Side-chain changes in a minibinder against a head formation protein

The target is a head formation protein, or possibly one domain of it, with this sequence: MNKDDLDLDLEIIDESPSSEGEEERKERLFNESLKIIKSAMENVIQEIVIKLEDGSTHIVYVTKLDWVDGKVVMDFAVLDQERKAELAPHVEKCITMQLQDAFNKRSKKKFKFF

Its binding site runs along a helix, through the following loop and onto neighboring strands. The binder is a 72-residue miniprotein that meets the site with two helices and starts from this sequence: NSEENVKIFLSELESSVEKGVAKAIRDFRKLMKEEGTDSKELKSFFFYNLGKVRNALLRRIKRIEKELRALL

In silico complex, binder last:
């Protein structure tokens, strides 16, 4: 599976709004609207590959990821529906590790503008 | 791995895209309310770009479908 179709570069300009004119406010609001799209859409189809102890390989797509009361709330799509419950703890572990890694690294991302 | 499983799988991906679209719209309306604006230009800009992102994601789902069916 190829994830690169969602490399959407959105150029975001970080601005302080404390003493802004009309043109600067317009530019800030346009930038904020792009940030909203990025935040809502950038991980909508996040691919994870899980290999089980029996040697089978499963490609899953995370479809819900939220943080409620200090706990991860997660859902995913997988082709082998009958093994979804078996895959769930493996997917959760992968996601937890990825979140910890991202927090520690603070890596910057590119956003493509259409 | 039946045709039905493929359809359910793809439907879940499509639902995820639409949920993201709905969240983006909710957050955008919240922005407009907080800023006290109803700018037609800002709305046009937002919905145009949201549509481009939605369409890009739907194209990715179509490619995923093609790859899955090639394995079946």
């Amino acid at each position: 599976m190829n994830k690169d179709d969602l490399d959407l570069d959105l150029e975001i300009i970080d601005e302080s709004p404390s003493s802004e004119g009309e043109e600067e406010r317009k530019e800030r609001l346009f930038n904020e609207s792009l940030k909203i799209i990025k935040s809502a859409m950038e991980n909508v189809i996040q691919e994870i590959v899980i290999k089980l102890e029996d040697g089978s390989t499963h490609i899953v797509y995370v479809t819900k990821l939220d943080w409620v009361d200090g706990k991860v709330v997660m859902d995913f799509a997988v082709l082998d529906q009958e093994r979804k419950a078996e895959l769930a703890p493996h997917v959760e572990k992968c996601i937890t590790m990825q979140l910890q890694d991202a927090f520690n690294k603070r890596s910057k991302k590119k956003f493509k503008f259409f | 791995n039946s045709e039905e499983n493929v359809k359910i799988f793809l439907s879940e991906l499509e639902s995820s895209v639409e949920k993201g679209v709905a969240k983006a719209i909710r957050d955008f309306r919240k922005l407009m309310k907080e800023e006290g604006t109803d700018s037609k230009e800002l709305k046009s800009f937002f919905f145009y770009n949201l549509g481009k992102v939605r369409n890009a994601l739907l194209r990715r789902i179509k490619r995923i479908e093609k790859e899955l069916r090639a394995l079946l």

At one end of the site, target Arg25 and Arg28 form salt bridges with binder Glu35. The middle is largely hydrophobic, lined by target Leu29, Phe30, Leu34, Ile36, Ile37, Ala40 and Met41. Beyond lie the target's loop residues Val44 and Ile45, and a patch formed by Tyr61, Thr63, Ala77, Val78 and Leu79.

The structures and binding effects described here, however plausible, are predictions and not measurements. Each design makes one change to the baseline, meaning the best design so far.

Design 1. S16T, in binder helix 1, is predicted to be, in a word, neutral. Ser16 hydrogen-bonds to the backbone of target Val44 and Thr63 and rests against Thr63. Threonine loses those bonds but packs against both residues, so its extra methyl group may offset the loss. The baseline keeps serine.

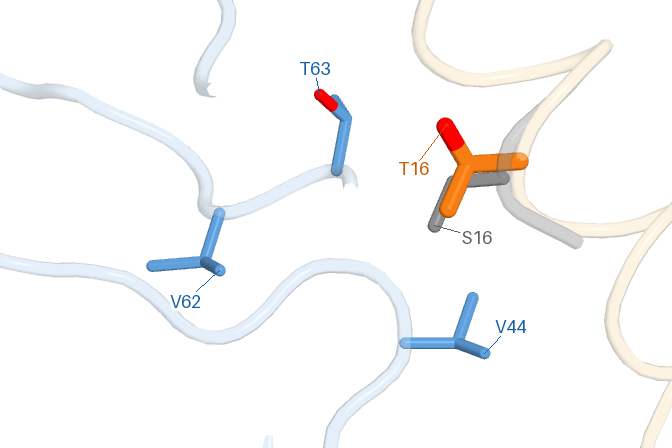
S16T is shown near target Val44, Val62 and Thr63, with the old side chain gray, the new one orange and target residues blue. Each close-up shows one of several predicted models, with close polar atoms joined by dashes; some don't hold up in repeat predictions, and the text doesn't count them.

Design 2. When E12R is modeled in helix 1, the stability of the complex is about the same. Arginine keeps glutamate's contact with target Ala77, adding a salt bridge to Asp75 and a hydrogen bond to the Phe76 backbone. It also brings positive charge near target Lys84, and binder Val17 loses touch with target Val44. The gains and costs may cancel, and Glu12 stays.

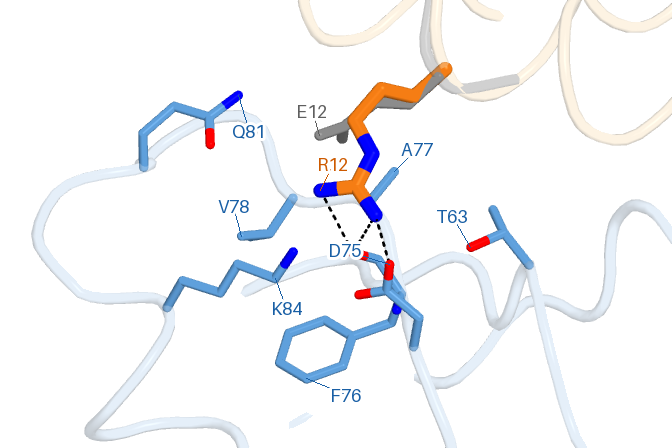
E12R is shown with target Asp75, Phe76, Ala77 and Lys84.

Design 3. In the computed complex, the helix 2 variant R63V binds about as favorably as the baseline. Neither arginine nor valine makes a lasting contact with the target, which probably explains why removing the charge matters so little. The change is not kept.

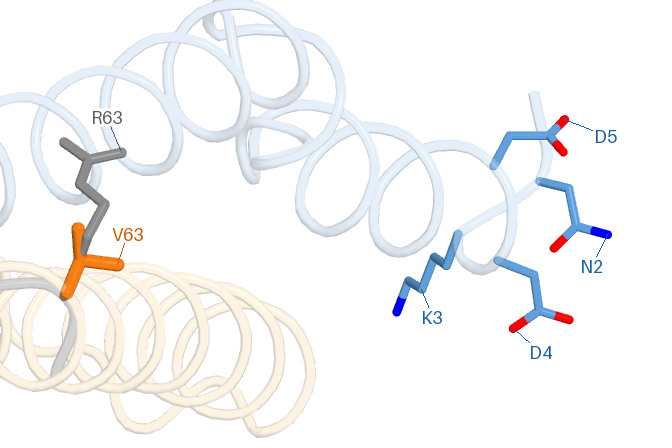
R63V is shown with target Asn2, Lys3, Asp4 and Asp5.

Design 4. E12I is classed as neutral for predicted affinity. Isoleucine lies against target Ala77 as glutamate does, while binder Leu57 loses its contact with target Val44. A more hydrophobic side chain finds no new partner here, and the baseline stands.

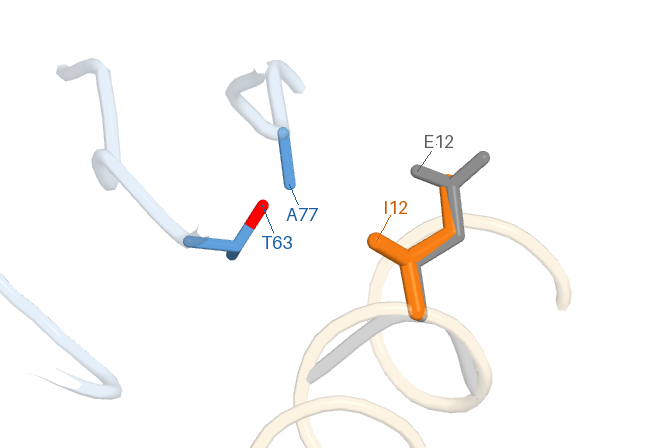
E12I is shown near target Thr63 and Ala77, with the old binder laid onto the new pose.

Design 5. The verdict on F45I, in helix 2, is essentially unchanged predicted binding. The phenylalanine ring spans target Phe30 and Leu34, whereas the smaller isoleucine reaches only Phe30. Binder Leu57 also parts from target Val44. The ring appears dispensable, but replacing it brings no advantage, so Phe45 remains.

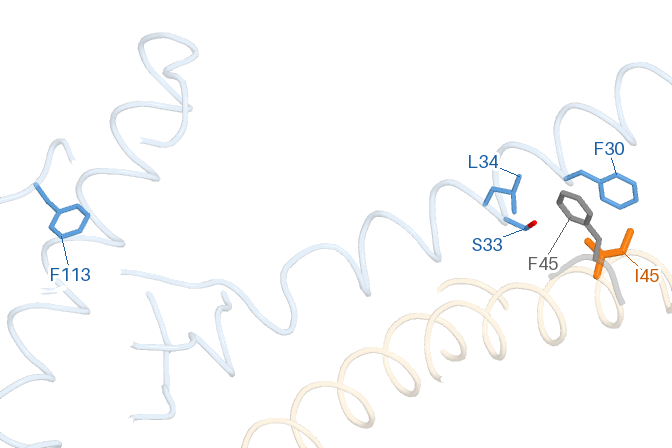
F45I is shown beside target Phe30, Ser33 and Leu34.

Design 6. A one-word summary of the prediction for I8H, in helix 1, would be neutral. Isoleucine and the more polar histidine both merely graze target Gln81, suggesting that this position is too peripheral to matter much. Ile8 is retained.

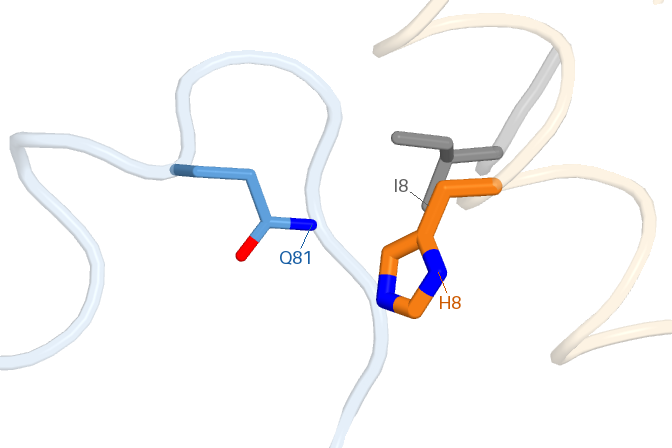
I8H is shown next to target Gln81.

Design 7. Modeling F45W leaves the complex about as stable as before. Tryptophan keeps the contacts with target Phe30 and Leu34 and adds Ser33. Binder Phe46 shifts from target Ser33 to Ile36, binder Asn49 leaves target Leu34, and binder Asn5 meets target Gln81. The larger ring seems mostly to redistribute packing, and it is not adopted.

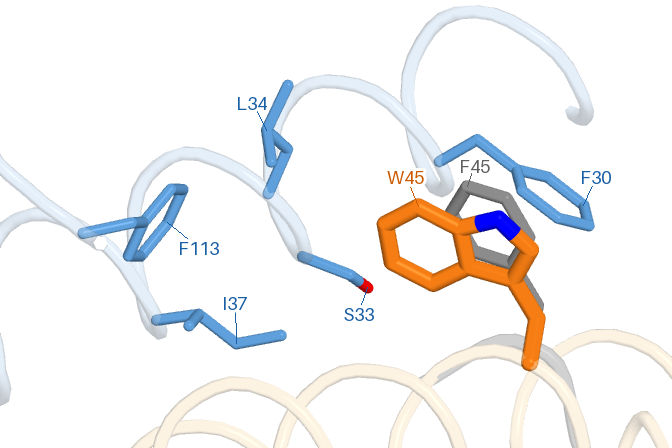
F45W is shown among target Phe30, Ser33, Leu34 and Ile37.

Design 8. The E12K variant is computed to bind about as well as the baseline. Lysine preserves the contact with target Ala77 but sits near the like-charged Lys84. Acidic, basic and hydrophobic residues all fare similarly here, perhaps because each can lay carbon atoms against that alanine. Glu12 stays.

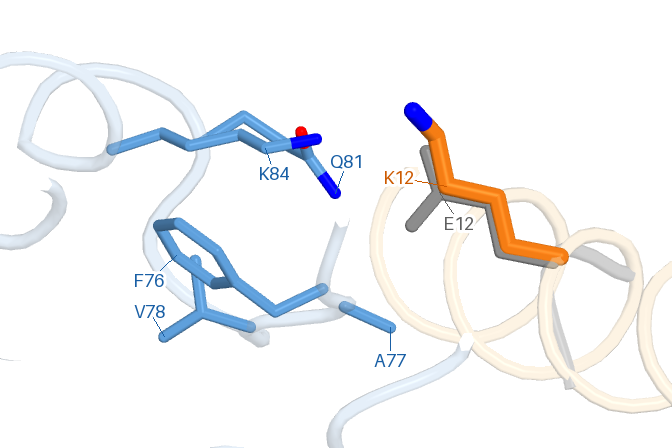
E12K is shown with target Phe76, Ala77 and Lys84.

Design 9. E41D, in helix 2, is classed as enhancing predicted affinity. Glutamate leans on target Phe30, while the shorter aspartate hardly reaches it. Elsewhere, binder Ser16 takes over from Val17 in packing against target Val44. Drawing a charged group back from a hydrophobic ring may help, but the contacts do not clearly explain the gain. This design becomes the baseline.

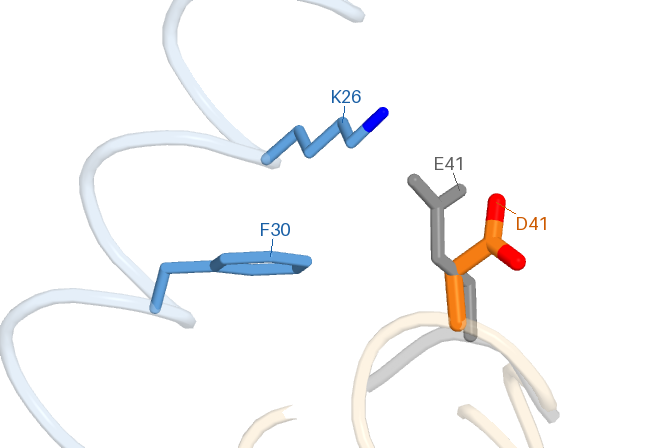
E41D is shown beside target Lys26 and Phe30.

Design 10. For S16F, the verdict is reduced predicted binding. Phenylalanine spreads over target Val44, Val62, Thr63 and Lys64, but serine's hydrogen bonds to the target backbone disappear. Binder Val17 regains target Val44, while binder Leu50 loses target Met41. Since threonine gives up the same bonds without penalty, the ring's bulk is the likelier problem. Ser16 is kept.

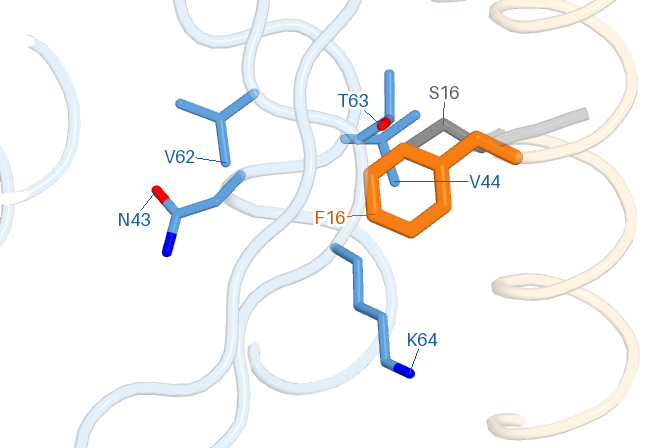
S16F is shown with target Val44, Val62, Thr63 and Lys64.

Design 11. Put briefly, the prediction for A24Y, in helix 1, is far worse. Alanine only brushes target Ile36 and Ala40. With tyrosine, the binder cannot be placed reliably on the target, so there are no new contacts to interpret. Plausibly, the helices pass too close here to admit a ring. The baseline keeps Ala24.

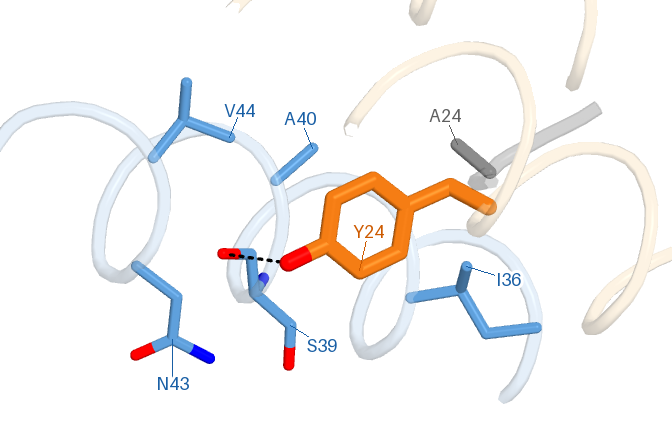
A24Y is shown near target Ile36, Ser39 and Ala40.

Design 12. When L57W is modeled in helix 2, the complex is stabilized. Leucine sits against target Met41, Val44 and Ile45. Tryptophan still covers Val44 and Ile45 and now hydrogen-bonds to the Met41 backbone. A broad ring with an NH donor seems well suited to this hydrophobic spot with accessible backbone, though other shifts may contribute. Binder Leu13 replaces Val17 against target Ile45, binder Ser16 stops packing against target Val44, and binder Arg60 trades its hydrogen bond to target Ile45 for a salt bridge with Glu47. L57W joins E41D in the baseline.

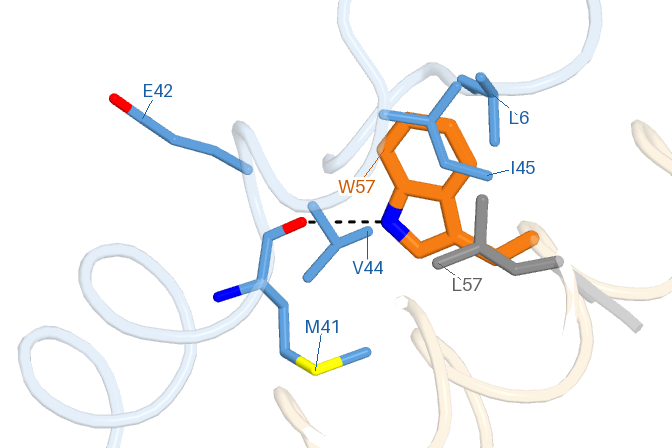
L57W is shown with target Met41, Glu42, Val44 and Ile45.

Design 13. In the modeled complex, the helix 2 variant N49Y binds about as favorably as the baseline. Both asparagine and tyrosine touch target Leu34. The ring apparently fits but gains no further partner, and Asn49 remains.

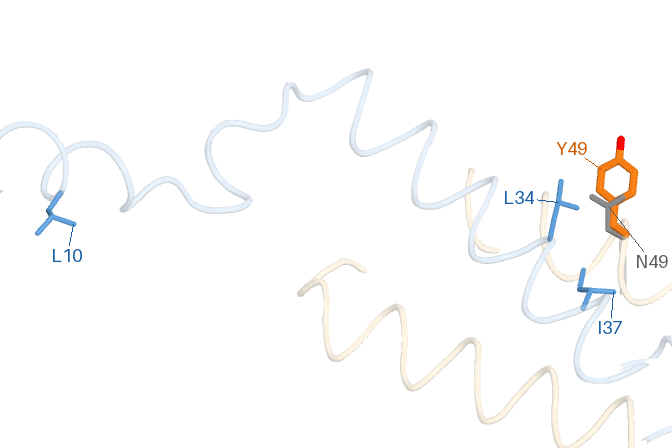
N49Y is shown near target Leu10, Leu34 and Ile37.

Design 14. The prediction classes F9V, in helix 1, as affinity-enhancing. Although much smaller, valine contacts target Tyr61, Ala77 and Val78 just as phenylalanine does. Binder Asn5 gains a hydrogen bond to the backbone of target Leu79, while binder Val6 loses its contact with that residue. The compact side chain may let the helix settle more comfortably on this patch. F9V is carried forward.

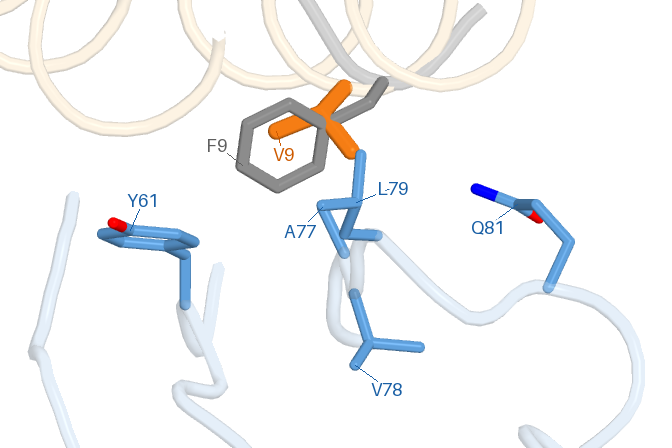
F9V is shown with target Tyr61, Ala77, Val78 and Leu79.

Design 15. The computed verdict on W57H is roughly unchanged binding. Histidine keeps the hydrogen bond to target Met41 and the contact with Val44. It loses target Ile45, which binder Arg60 now engages through packing and a backbone hydrogen bond. This suggests that a ring able to donate a hydrogen bond matters more than tryptophan's full size. Trp57 stays.

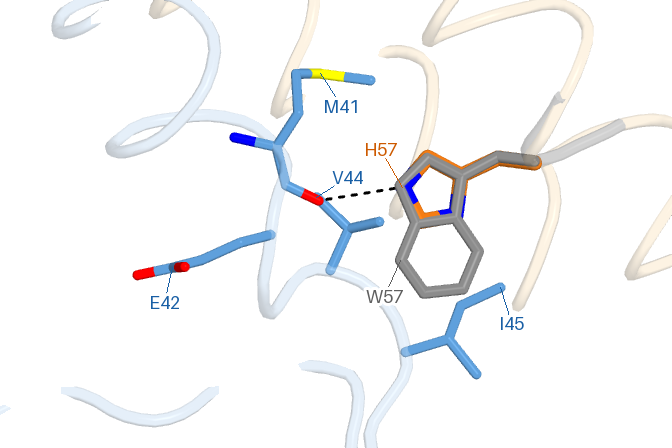
W57H is shown beside target Met41, Val44 and Ile45.

Design 16. A24L is predicted to be, in short, much worse. Leucine presses against target Ile36 and Ala40, which alanine scarcely touches, and binder Leu31, Trp57 and Arg60 gain contacts too. However, binder Val21 loses target Met41, binder Lys23 loses target Ala40, and binder Ser16 loses its hydrogen bond to target Val44. Extra bulk probably wedges helix 1 away, which would also fit the tyrosine result. Ala24 is retained.

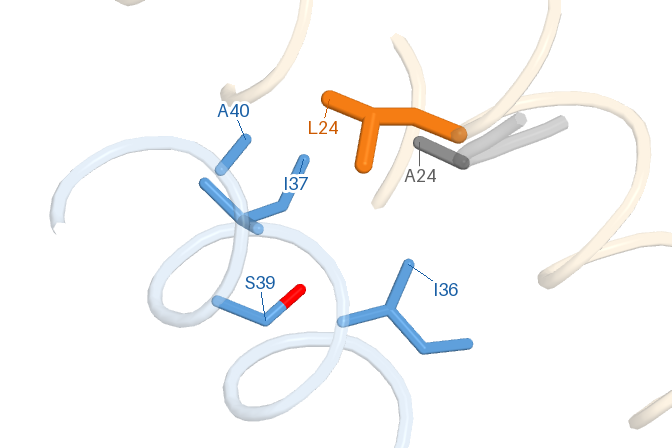
A24L is shown among target Ile36, Ile37, Ser39 and Ala40.

Design 17. With R60K modeled in helix 2, the complex is essentially unaffected. In this baseline Arg60 has only a marginal contact with target Glu47, and lysine finds no steady partner. The salt bridge seen earlier therefore seems unnecessary, and the baseline stands.

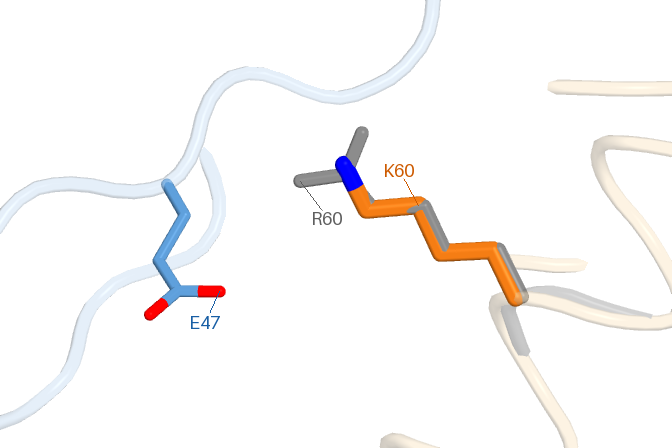
R60K is shown next to target Glu47.

The best design overall is design 14, which combines E41D, L57W and F9V. It has a confidently modeled interface and is predicted to bind far better than the starting design. Its sequence is: NSEENVKIVLSELESSVEKGVAKAIRDFRKLMKEEGTDSKDLKSFFFYNLGKVRNAWLRRIKRIEKELRALL

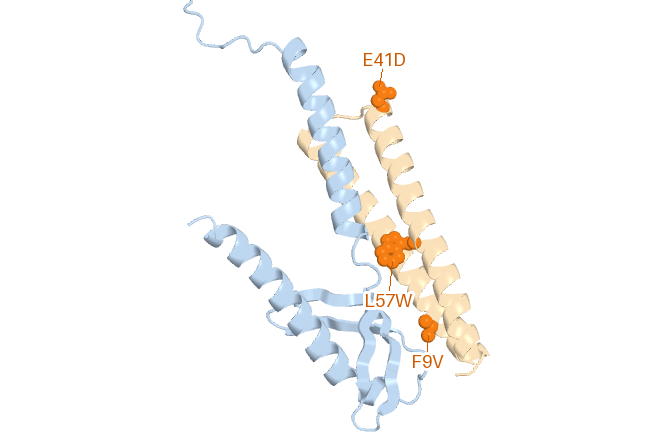
The whole final complex is shown with the target pale blue, the binder pale orange and the side chains that differ from the start as orange spheres.

For this target, the predictions favor a long hydrophobic face with a few polar anchors. Binder Phe28, Leu31, Leu42, Phe45, Phe46, Leu50, Val53 and Val21 cover the target helix from Leu29 to Met41, while binder Leu13, Ile61 and Ile64 together cover target Ile45 and Tyr61. Acidic Glu35 on the binder pairs with target Arg25 and Arg28, and binder Asn5 and Ser16 bond to the target backbone. Most of these positions are never varied, so their roles are inferred from the modeled contacts.

Among the binder positions that are varied, the predictions favor compact valine over phenylalanine at 9, aspartate over glutamate at 41, and a hydrogen-bonding ring, tryptophan or histidine, at 57. Position 16 suits a small residue such as serine or threonine, and position 24 is best left as alanine. The substitutions tried at 8, 12, 45, 49, 60 and 63 make little difference. What the predictions disfavor is bulk at 16 and above all at 24, where a larger side chain can touch more of the target and still weaken predicted binding.